# Tuning a nanobody against a tRNA-modifying enzyme

The target is a tRNA-uridine aminocarboxypropyltransferase from Oceanospirillaceae: MADQYCQSCGLAQAWCCCELITNEHTRLEFALLLHENEPARPTTTSKIIQKVLPRTTSYIWQRKEPPQQLIERISAPETNAWLLFPADREDLIPRSQAFRPTKEGQKPLIIVPDGTWKEVRKIIRKSPWLDHLPLLAFDPSTPSRYDLRRNPDADHLCTAETVAELLKLNGEEQQASSLNEALDLFIERYKASKLN

The starting nanobody is: QVQLQESGGGLVQAGGSLRVSCAASGRTSRNYAMAWFRQAPGKEREFLAAMRRNGITYYGDSVRGRFTISRDYAKNSVDLQLDGLRPEDTAVYYCAASVFIAALSGAEGIAYWGQGTQVTVSS

Computed backbone of the complex, before any changes:
Amino acid sequence: MADQYCQSCGLAQAWCCCELITNEHTRLEFALLLHENEPARPTTTSKIIQKVLPRTTSYIWQRKEPPQQLIERISAPETNAWLLFPADREDLIPRSQAFRPTKEGQKPLIIVPDGTWKEVRKIIRKSPWLDHLPLLAFDPSTPSRYDLRRNPDADHLCTAETVAELLKLNGEEQQASSLNEALDLFIERYKASKLN
Amino acid sequence: QVQLQESGGGLVQAGGSLRVSCAASGRTSRNYAMAWFRQAPGKEREFLAAMRRNGITYYGDSVRGRFTISRDYAKNSVDLQLDGLRPEDTAVYYCAASVFIAALSGAEGIAYWGQGTQVTVSS
Repeated sequence: MADQYCQSCGLAQAWCCCELITNEHTRLEFALLLHENEPARPTTTSKIIQKVLPRTTSYIWQRKEPPQQLIERISAPETNAWLLFPADREDLIPRSQAFRPTKEGQKPLIIVPDGTWKEVRKIIRKSPWLDHLPLLAFDPSTPSRYDLRRNPDADHLCTAETVAELLKLNGEEQQASSLNEALDLFIERYKASKLN
Repeated sequence: QVQLQESGGGLVQAGGSLRVSCAASGRTSRNYAMAWFRQAPGKEREFLAAMRRNGITYYGDSVRGRFTISRDYAKNSVDLQLDGLRPEDTAVYYCAASVFIAALSGAEGIAYWGQGTQVTVSS
């Protein structure tokens, strides 16, 4: 019973992909801000992101118990924090900025809310300590009938693919490629596990 | 990961029209917003137009009213119609792609560029 699922990748043990995933050093550091429902989900991509990108720390978001350690990191004067934001509100588009990881005396930290789009919107709406951050705004995927329209994991995949695009933008192409390859493998194995 | 291929450039007389096209292929290429830039010899790349995934468009001041960006969903391409061409429009025209909205109005922060297509406008 305890060994039904791999603790590292979240797949059923028979489908575990961990030995095929290469971790990568990155110049960017990531903070995954996980909705409180994420840790119980077997299909969360956050474990894959952390496996590929060791400079990643997970924080659990709860509306009444916000992650105080992350709030303190964001407030630190040496931190250049940026919020990865799915642009579902046009009034926030003017807040979007071209990514500037290099600032005098500061190190970049990318805040990545993770969950369904509904959950990510709640995190952003209910977390005023994020309101001052520059936004890395992106258009969320619009599923077609061939895409993951009816699959709750489509939002996680879009978020994780956007992390890979940010790495590419920052000149970290190998790391972006390794993340995308790991995500493809995870999705393939997850789908296969559902066919018995 | 995404690959961009421009086409449709060429030689045209002043006052003429030309249509340049950008086909996108590769992993998740339909998730990208698309932009057009140009670069004349000795100058920096200049923003011309962009289209977000949701169809919203942006235009540079220098081409307002003369150039029109459109999407061809059947070809998975983003086209730029160039009307009223002048010799100063002579440049290499580049397709660009980004998932990040703010990058679409400037060359800074663009991860994907096509090879470019030459547009030459004769007097």

The site on the target combines a hydrophobic patch (L84, L136, L166, L169), a strand with accessible backbone at A137, and acidic residues including D139, E161, E165 and D184. The nanobody's CDR3 loop covers the patch, while CDR1 and CDR2 reach the surrounding acids. Numbering runs sequentially along each chain, not by an antibody scheme.

Every structure and binding effect here is computed, not measured. Each round mutates the incumbent, the best design so far, and its mutations carry forward only if the variant takes over.

## Round 1: F100L

Changing CDR3's F100 to leucine gives a variant predicted to bind worse. The phenylalanine rests against the target's L84, L136, T162, E165, L166 and L169. Leucine only grazes this surface and the pose shifts, suggesting that the patch needs the ring's size as well as its hydrophobicity.

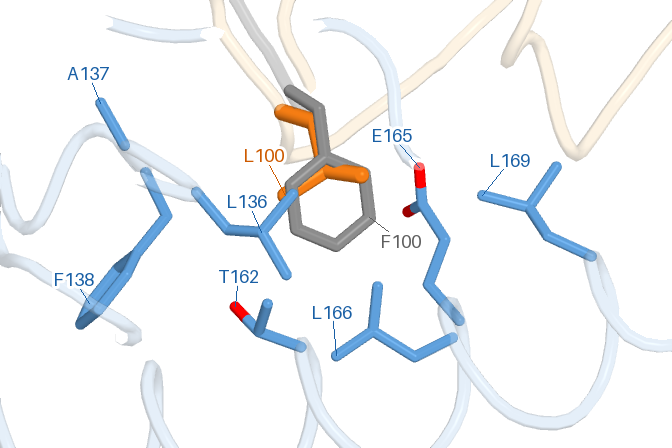
F100L, with the old side chain in gray, the new one in orange, and target residues including L136, L166 and L169 in blue. Throughout, dashed lines are the polar contacts of just the one model drawn; the text follows the consensus of the predictions, so the two can differ.

## Round 2: R27K, R53H, F100V, A102L

Together, R27K, R53H, F100V and A102L are predicted to make binding much worse. They span all three CDRs, altering two arginines that make polar contacts and shrinking the ring on the hydrophobic patch. No reliable pose emerges, and no single mutation can take the blame.

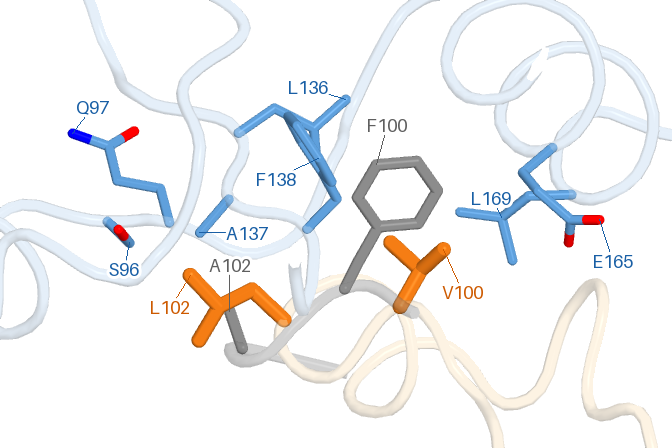
F100V and A102L near target residues S96, Q97, L136 and L169.

## Round 3: R27S, V99Y, F100L, I101L

The variant with R27S, V99Y, F100L and I101L is predicted to bind far worse. Three consecutive CDR3 residues change, including I101, which pairs its backbone with the target's A137. F100L was already unfavorable alone, but the binder's placement is too uncertain to show what the others do.

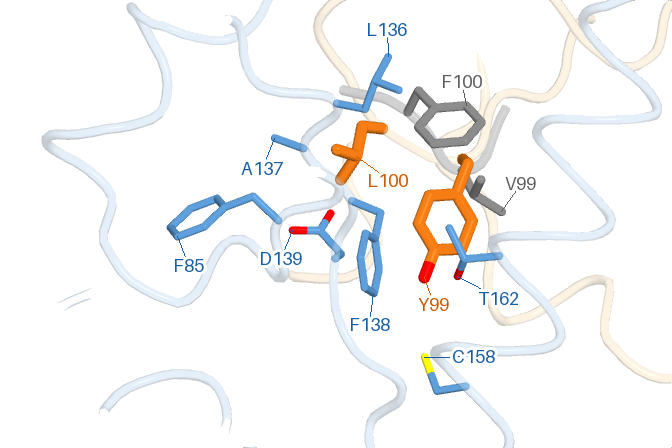
F100L and V99Y overlaid on the incumbent's pose, near target residues L136, F138 and T162.

## Round 4: R27L

R27L, in CDR1, leaves predicted binding about the same, so the incumbent stays. The arginine forms salt bridges with the target's E161 and D184 and a hydrogen bond with N180, whereas leucine finds no lasting partner. The contacts do not explain why this costs so little.

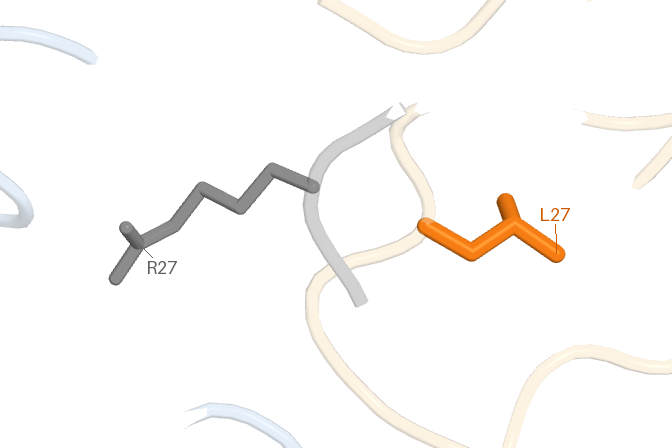
R27L, with the incumbent overlaid on the new pose and no target residue near enough to draw.

## Round 5: F100R

With F100R, the nanobody is predicted to bind much worse. The ring's hydrophobic contacts give way to a complex that cannot be modelled with confidence. Burying a charge among the target's leucines is probably costly, even with acidic E165 nearby.

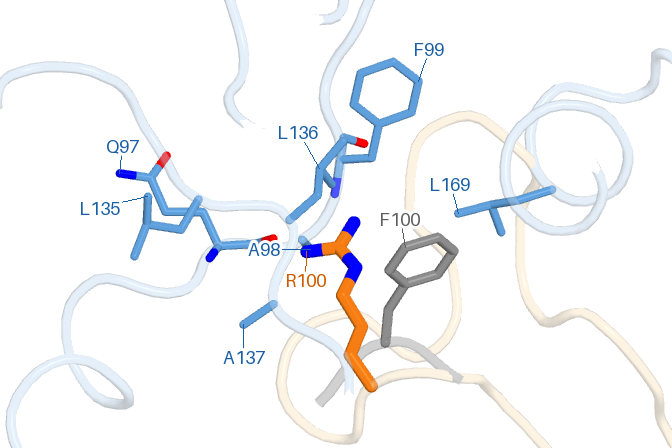
F100R overlaid on the incumbent's pose, near target residues L135, L136 and L169.

## Round 6: A102S

A102S, in CDR3, is predicted to bind better and becomes the incumbent. Alanine lies against the target's S96 and Q97, and serine keeps the Q97 contact. Elsewhere, the binder's T28 gains contact with target L157 and a hydrogen bond to E165, while its V99 meets target F138. A small polar residue may help the loops settle, spreading the benefit beyond the mutation.

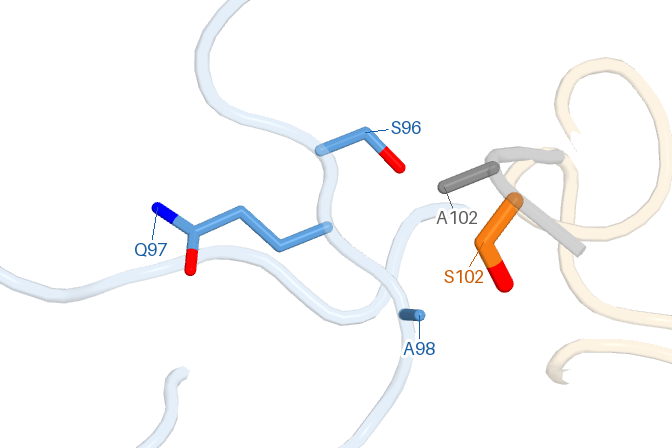
A102S beside target residues S96, Q97 and A98.

## Round 7: S102Y

S102Y makes predicted binding far worse. Tyrosine reaches the target's A98 as well as Q97, but the pose shifts. The binder's T28 leaves target L157 and E161, and its R27 loses the E161 salt bridge and approaches the target's like-charged R145. The bulky ring seems to fit only at CDR1's expense.

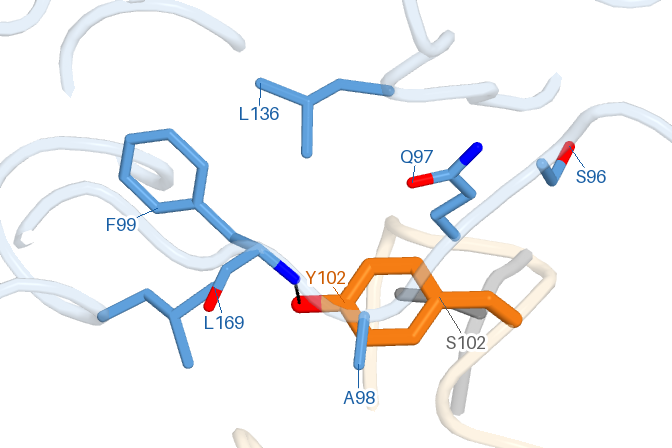
S102Y with target residues Q97, A98, L136 and L169.

## Round 8: R30S

The CDR1 mutant R30S is predicted to bind much worse. Arginine forms a salt bridge with the target's D155, while the short, neutral serine makes no stable contact. Its neighbors R27 and T28 lose interactions too, so the cost may reflect a wider disturbance of the loop.

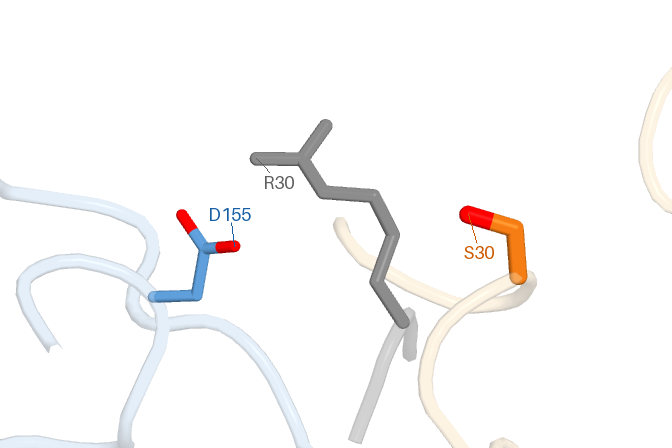
R30S and target residue D155.

## Round 9: R52L

In CDR2, R52L is predicted to leave binding far worse. The arginine pairs with the target's E90 and D139, and the leucine variant has no dependable pose. A hydrocarbon side chain is plausibly a poor partner for these acids.

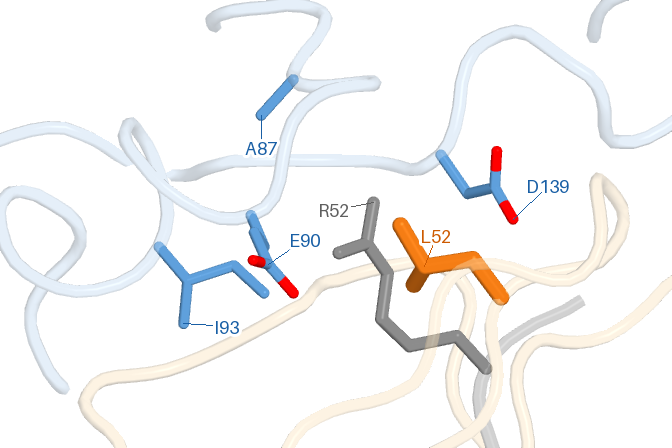
R52L near target residues E90, I93 and D139.

## Round 10: R30E, R52K, E108V, Y112I

Combining R30E, R52K, E108V and Y112I yields a design predicted to bind much worse. R30E reverses the charge facing target D155, and R52K shortens the side chain facing D139. In CDR3, E108V removes a salt-bridge partner for the target's R100, and Y112I removes a hydrogen-bond partner for its E165. Any of these could matter, and the model offers no trustworthy arrangement to inspect.

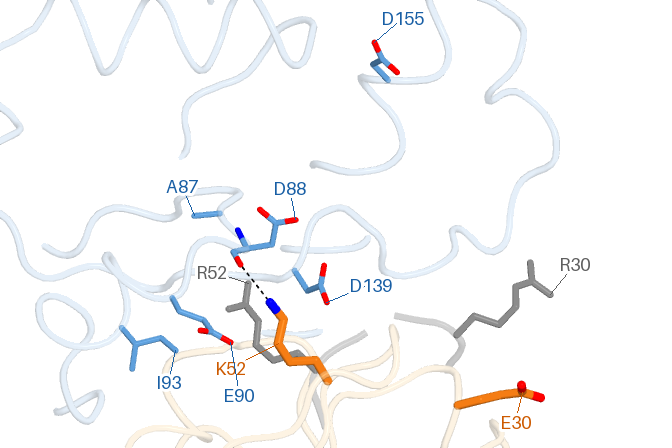
R52K and R30E with target residues E90, D139 and D155.

## Round 11: R30E, R52G, I101L, I110L

Predicted binding is far worse with R30E, R52G, I101L and I110L. Two arginines that pair with target acids disappear, and two CDR3 isoleucines, near target A137 and L169, change shape. The charge changes are the likelier cause, though the pose is unresolved and nothing isolates them.

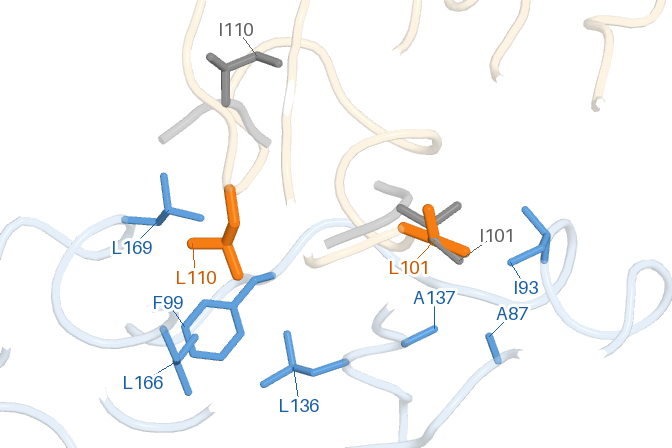
I101L and I110L near target residues I93, A137 and L169.

## Round 12: R53Y, I56V, I101F, S102T

A variant carrying R53Y and I56V in CDR2, plus I101F and S102T in CDR3, is predicted to bind worse. Y53 and F101 preserve backbone hydrogen bonds to the target, and F101 spreads onto its A87, I93 and D139. However, the binder's F100 loses target L169, and its R30 loses the salt bridge to D155. Extra contact at one position can come with losses at others.

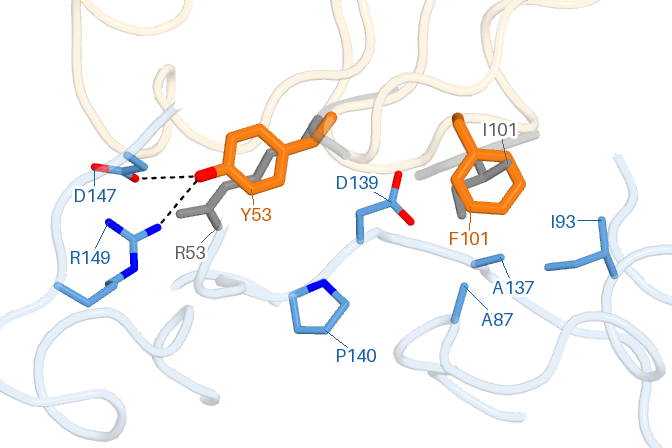
I101F and R53Y with target residues A87, I93, A137 and D139.

## Round 13: T28I

T28I, in CDR1, is predicted to bind worse. Threonine sits against the target's L157 and E161 and hydrogen-bonds to E165. Isoleucine holds none of these, and the binder's R30, N31 and R53 also lose contacts. This spot appears to suit a compact side chain with a hydroxyl.

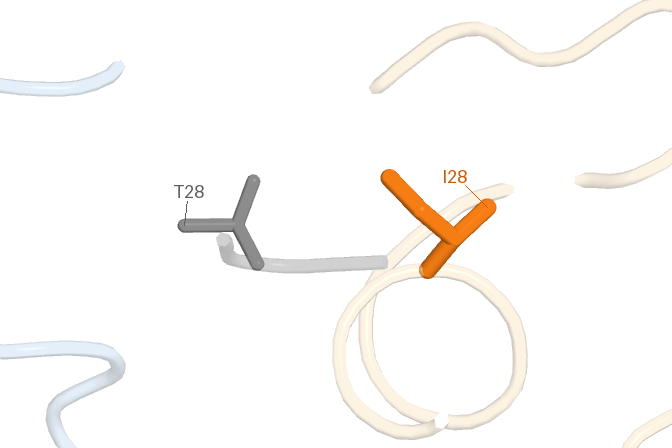
T28I, with the incumbent overlaid on the new pose and no target residue within drawing range.

## Round 14: R27T

R27T produces a nanobody predicted to bind much worse. Threonine cannot reproduce the salt bridges to the target's E161 and D184, and no convincing pose is found. Yet leucine gave up the same bridges with little effect, so lost charge alone cannot explain the result.

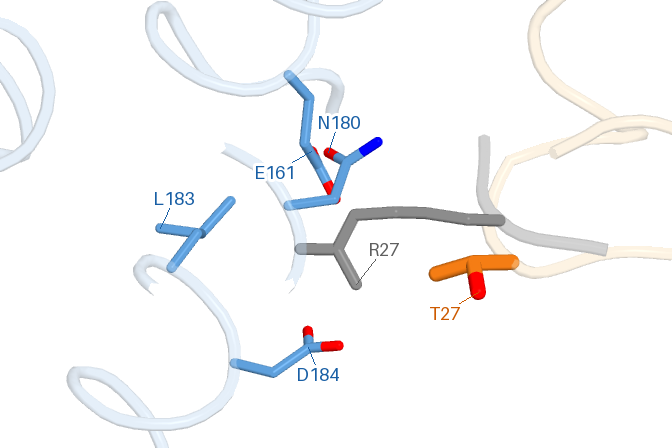
R27T overlaid on the incumbent's pose, near target residues E161, N180 and D184.

## Round 15: A103G

With A103G in CDR3, the design is predicted to bind better, and the mutation joins A102S in the incumbent. Alanine has no persistent target contact, and glycine only brushes Q97 and A98. Some contacts elsewhere vanish, including the binder's R30 salt bridge. Glycine's backbone freedom may ease the loop's fit, but the contacts do not account for the gain.

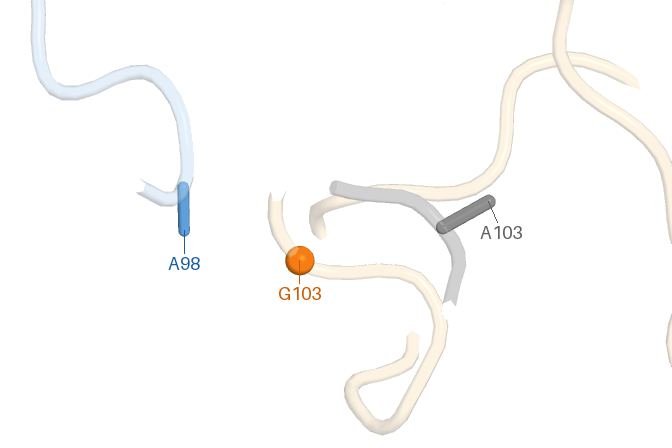
A103G beside target residue A98, with the earlier binder overlaid on the new pose.

## Round 16: R53Q

The CDR2 mutant R53Q is predicted to bind far worse. It trades a backbone hydrogen bond to the target's D139 for packing there and a hydrogen bond to T142. That looks harmless, so the cost may lie farther away, where the binder's R27 loses target N180 and D184 and nears positively charged R145.

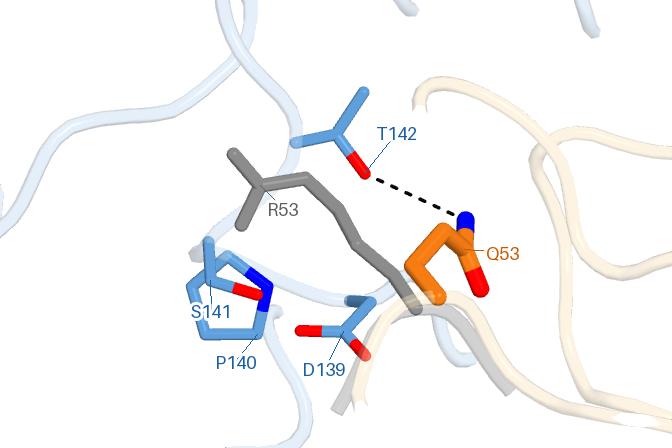
R53Q with target residues D139, P140, S141 and T142.

## Round 17: S102F

S102F makes predicted binding worse. In this incumbent, the serine hydrogen-bonds to the target's backbone at Q97, L135 and A137. Phenylalanine touches more of the target, including F99, L136 and L169, but has no hydroxyl, and the added packing apparently fails to repay those bonds.

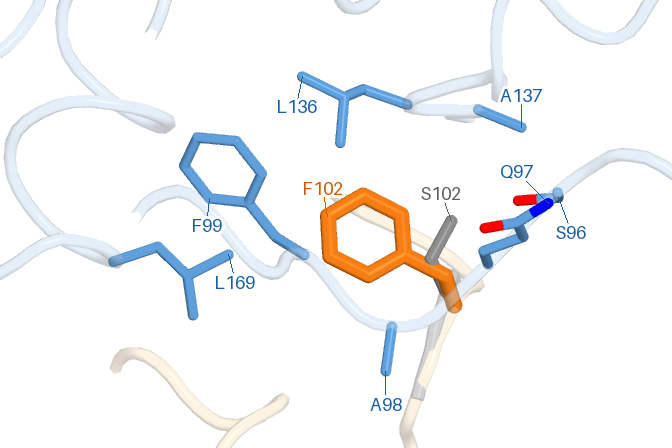
S102F among target residues Q97, F99, L136 and L169.

## Round 18: N54H, S105E, G106S, I110Q

The combination of N54H, S105E, G106S and I110Q is predicted to bind better and takes over as incumbent. In CDR2, N54 only skimmed the target's D139, whereas histidine lies against R89 and D139 and hydrogen-bonds to the P140 backbone. In CDR3, previously unengaged position 105 now meets target R95 through a salt bridge and a backbone hydrogen bond. The binder's S106 and Q110 make only glancing contact. H54 and E105 look like the main contributors, but neither is tested alone.

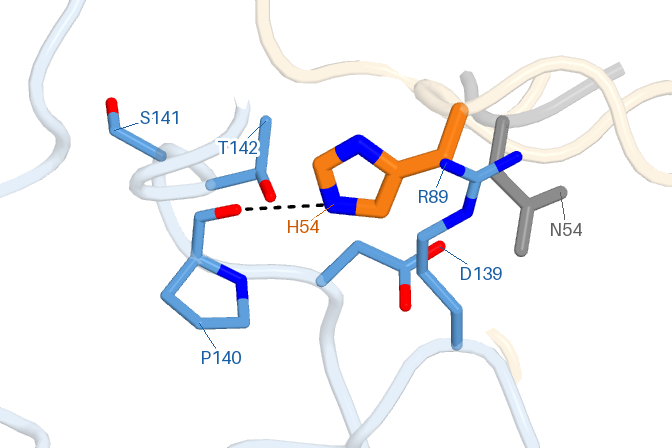
N54H near target residues R89, D139 and P140.

## The resulting design

The best design overall is the one from round 18: QVQLQESGGGLVQAGGSLRVSCAASGRTSRNYAMAWFRQAPGKEREFLAAMRRHGITYYGDSVRGRFTISRDYAKNSVDLQLDGLRPEDTAVYYCAASVFISGLESAEGQAYWGQGTQVTVSS

It carries N54H, A102S, A103G, S105E, G106S and I110Q. It is predicted to bind far better than the starting nanobody, with a confidently modelled interface.

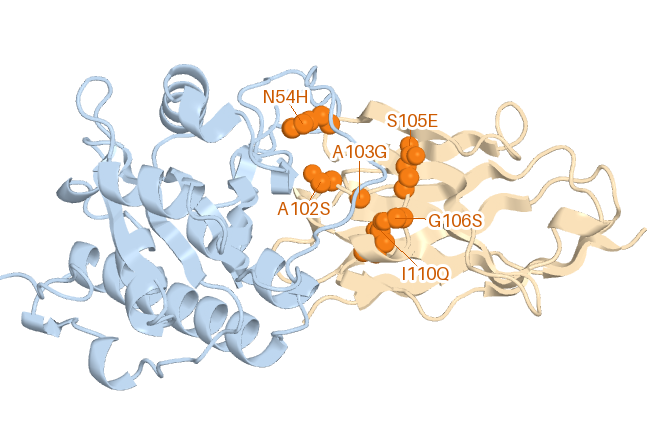
The whole final complex, with the target in pale blue, the binder in pale orange and side chains that differ from the start as orange spheres.

## What this target wants

The predictions favor a CDR3 with a large aromatic, F100, on the hydrophobic patch and I101 paired with the target's backbone at A137. Beside that anchor they prefer small residues: serine at 102 for hydrogen bonding, and glycine at 103. In the final model, the backbone of binder residues 103 to 105 bonds to the target loop around R95.

Around this core, the predictions favor polar partners for a largely acidic rim: the binder's T28 and Y112 at target E165, R30 at D155, and R52 and R53 at D139. The binder's H54 and E105 are supported only as part of a group, and its position 27 is ambiguous, tolerating leucine but not threonine.

The models argue against shrinking or charging the binder's F100, placing an aromatic at 102, making T28 hydrophobic, or giving up the arginines at 30, 52 and 53.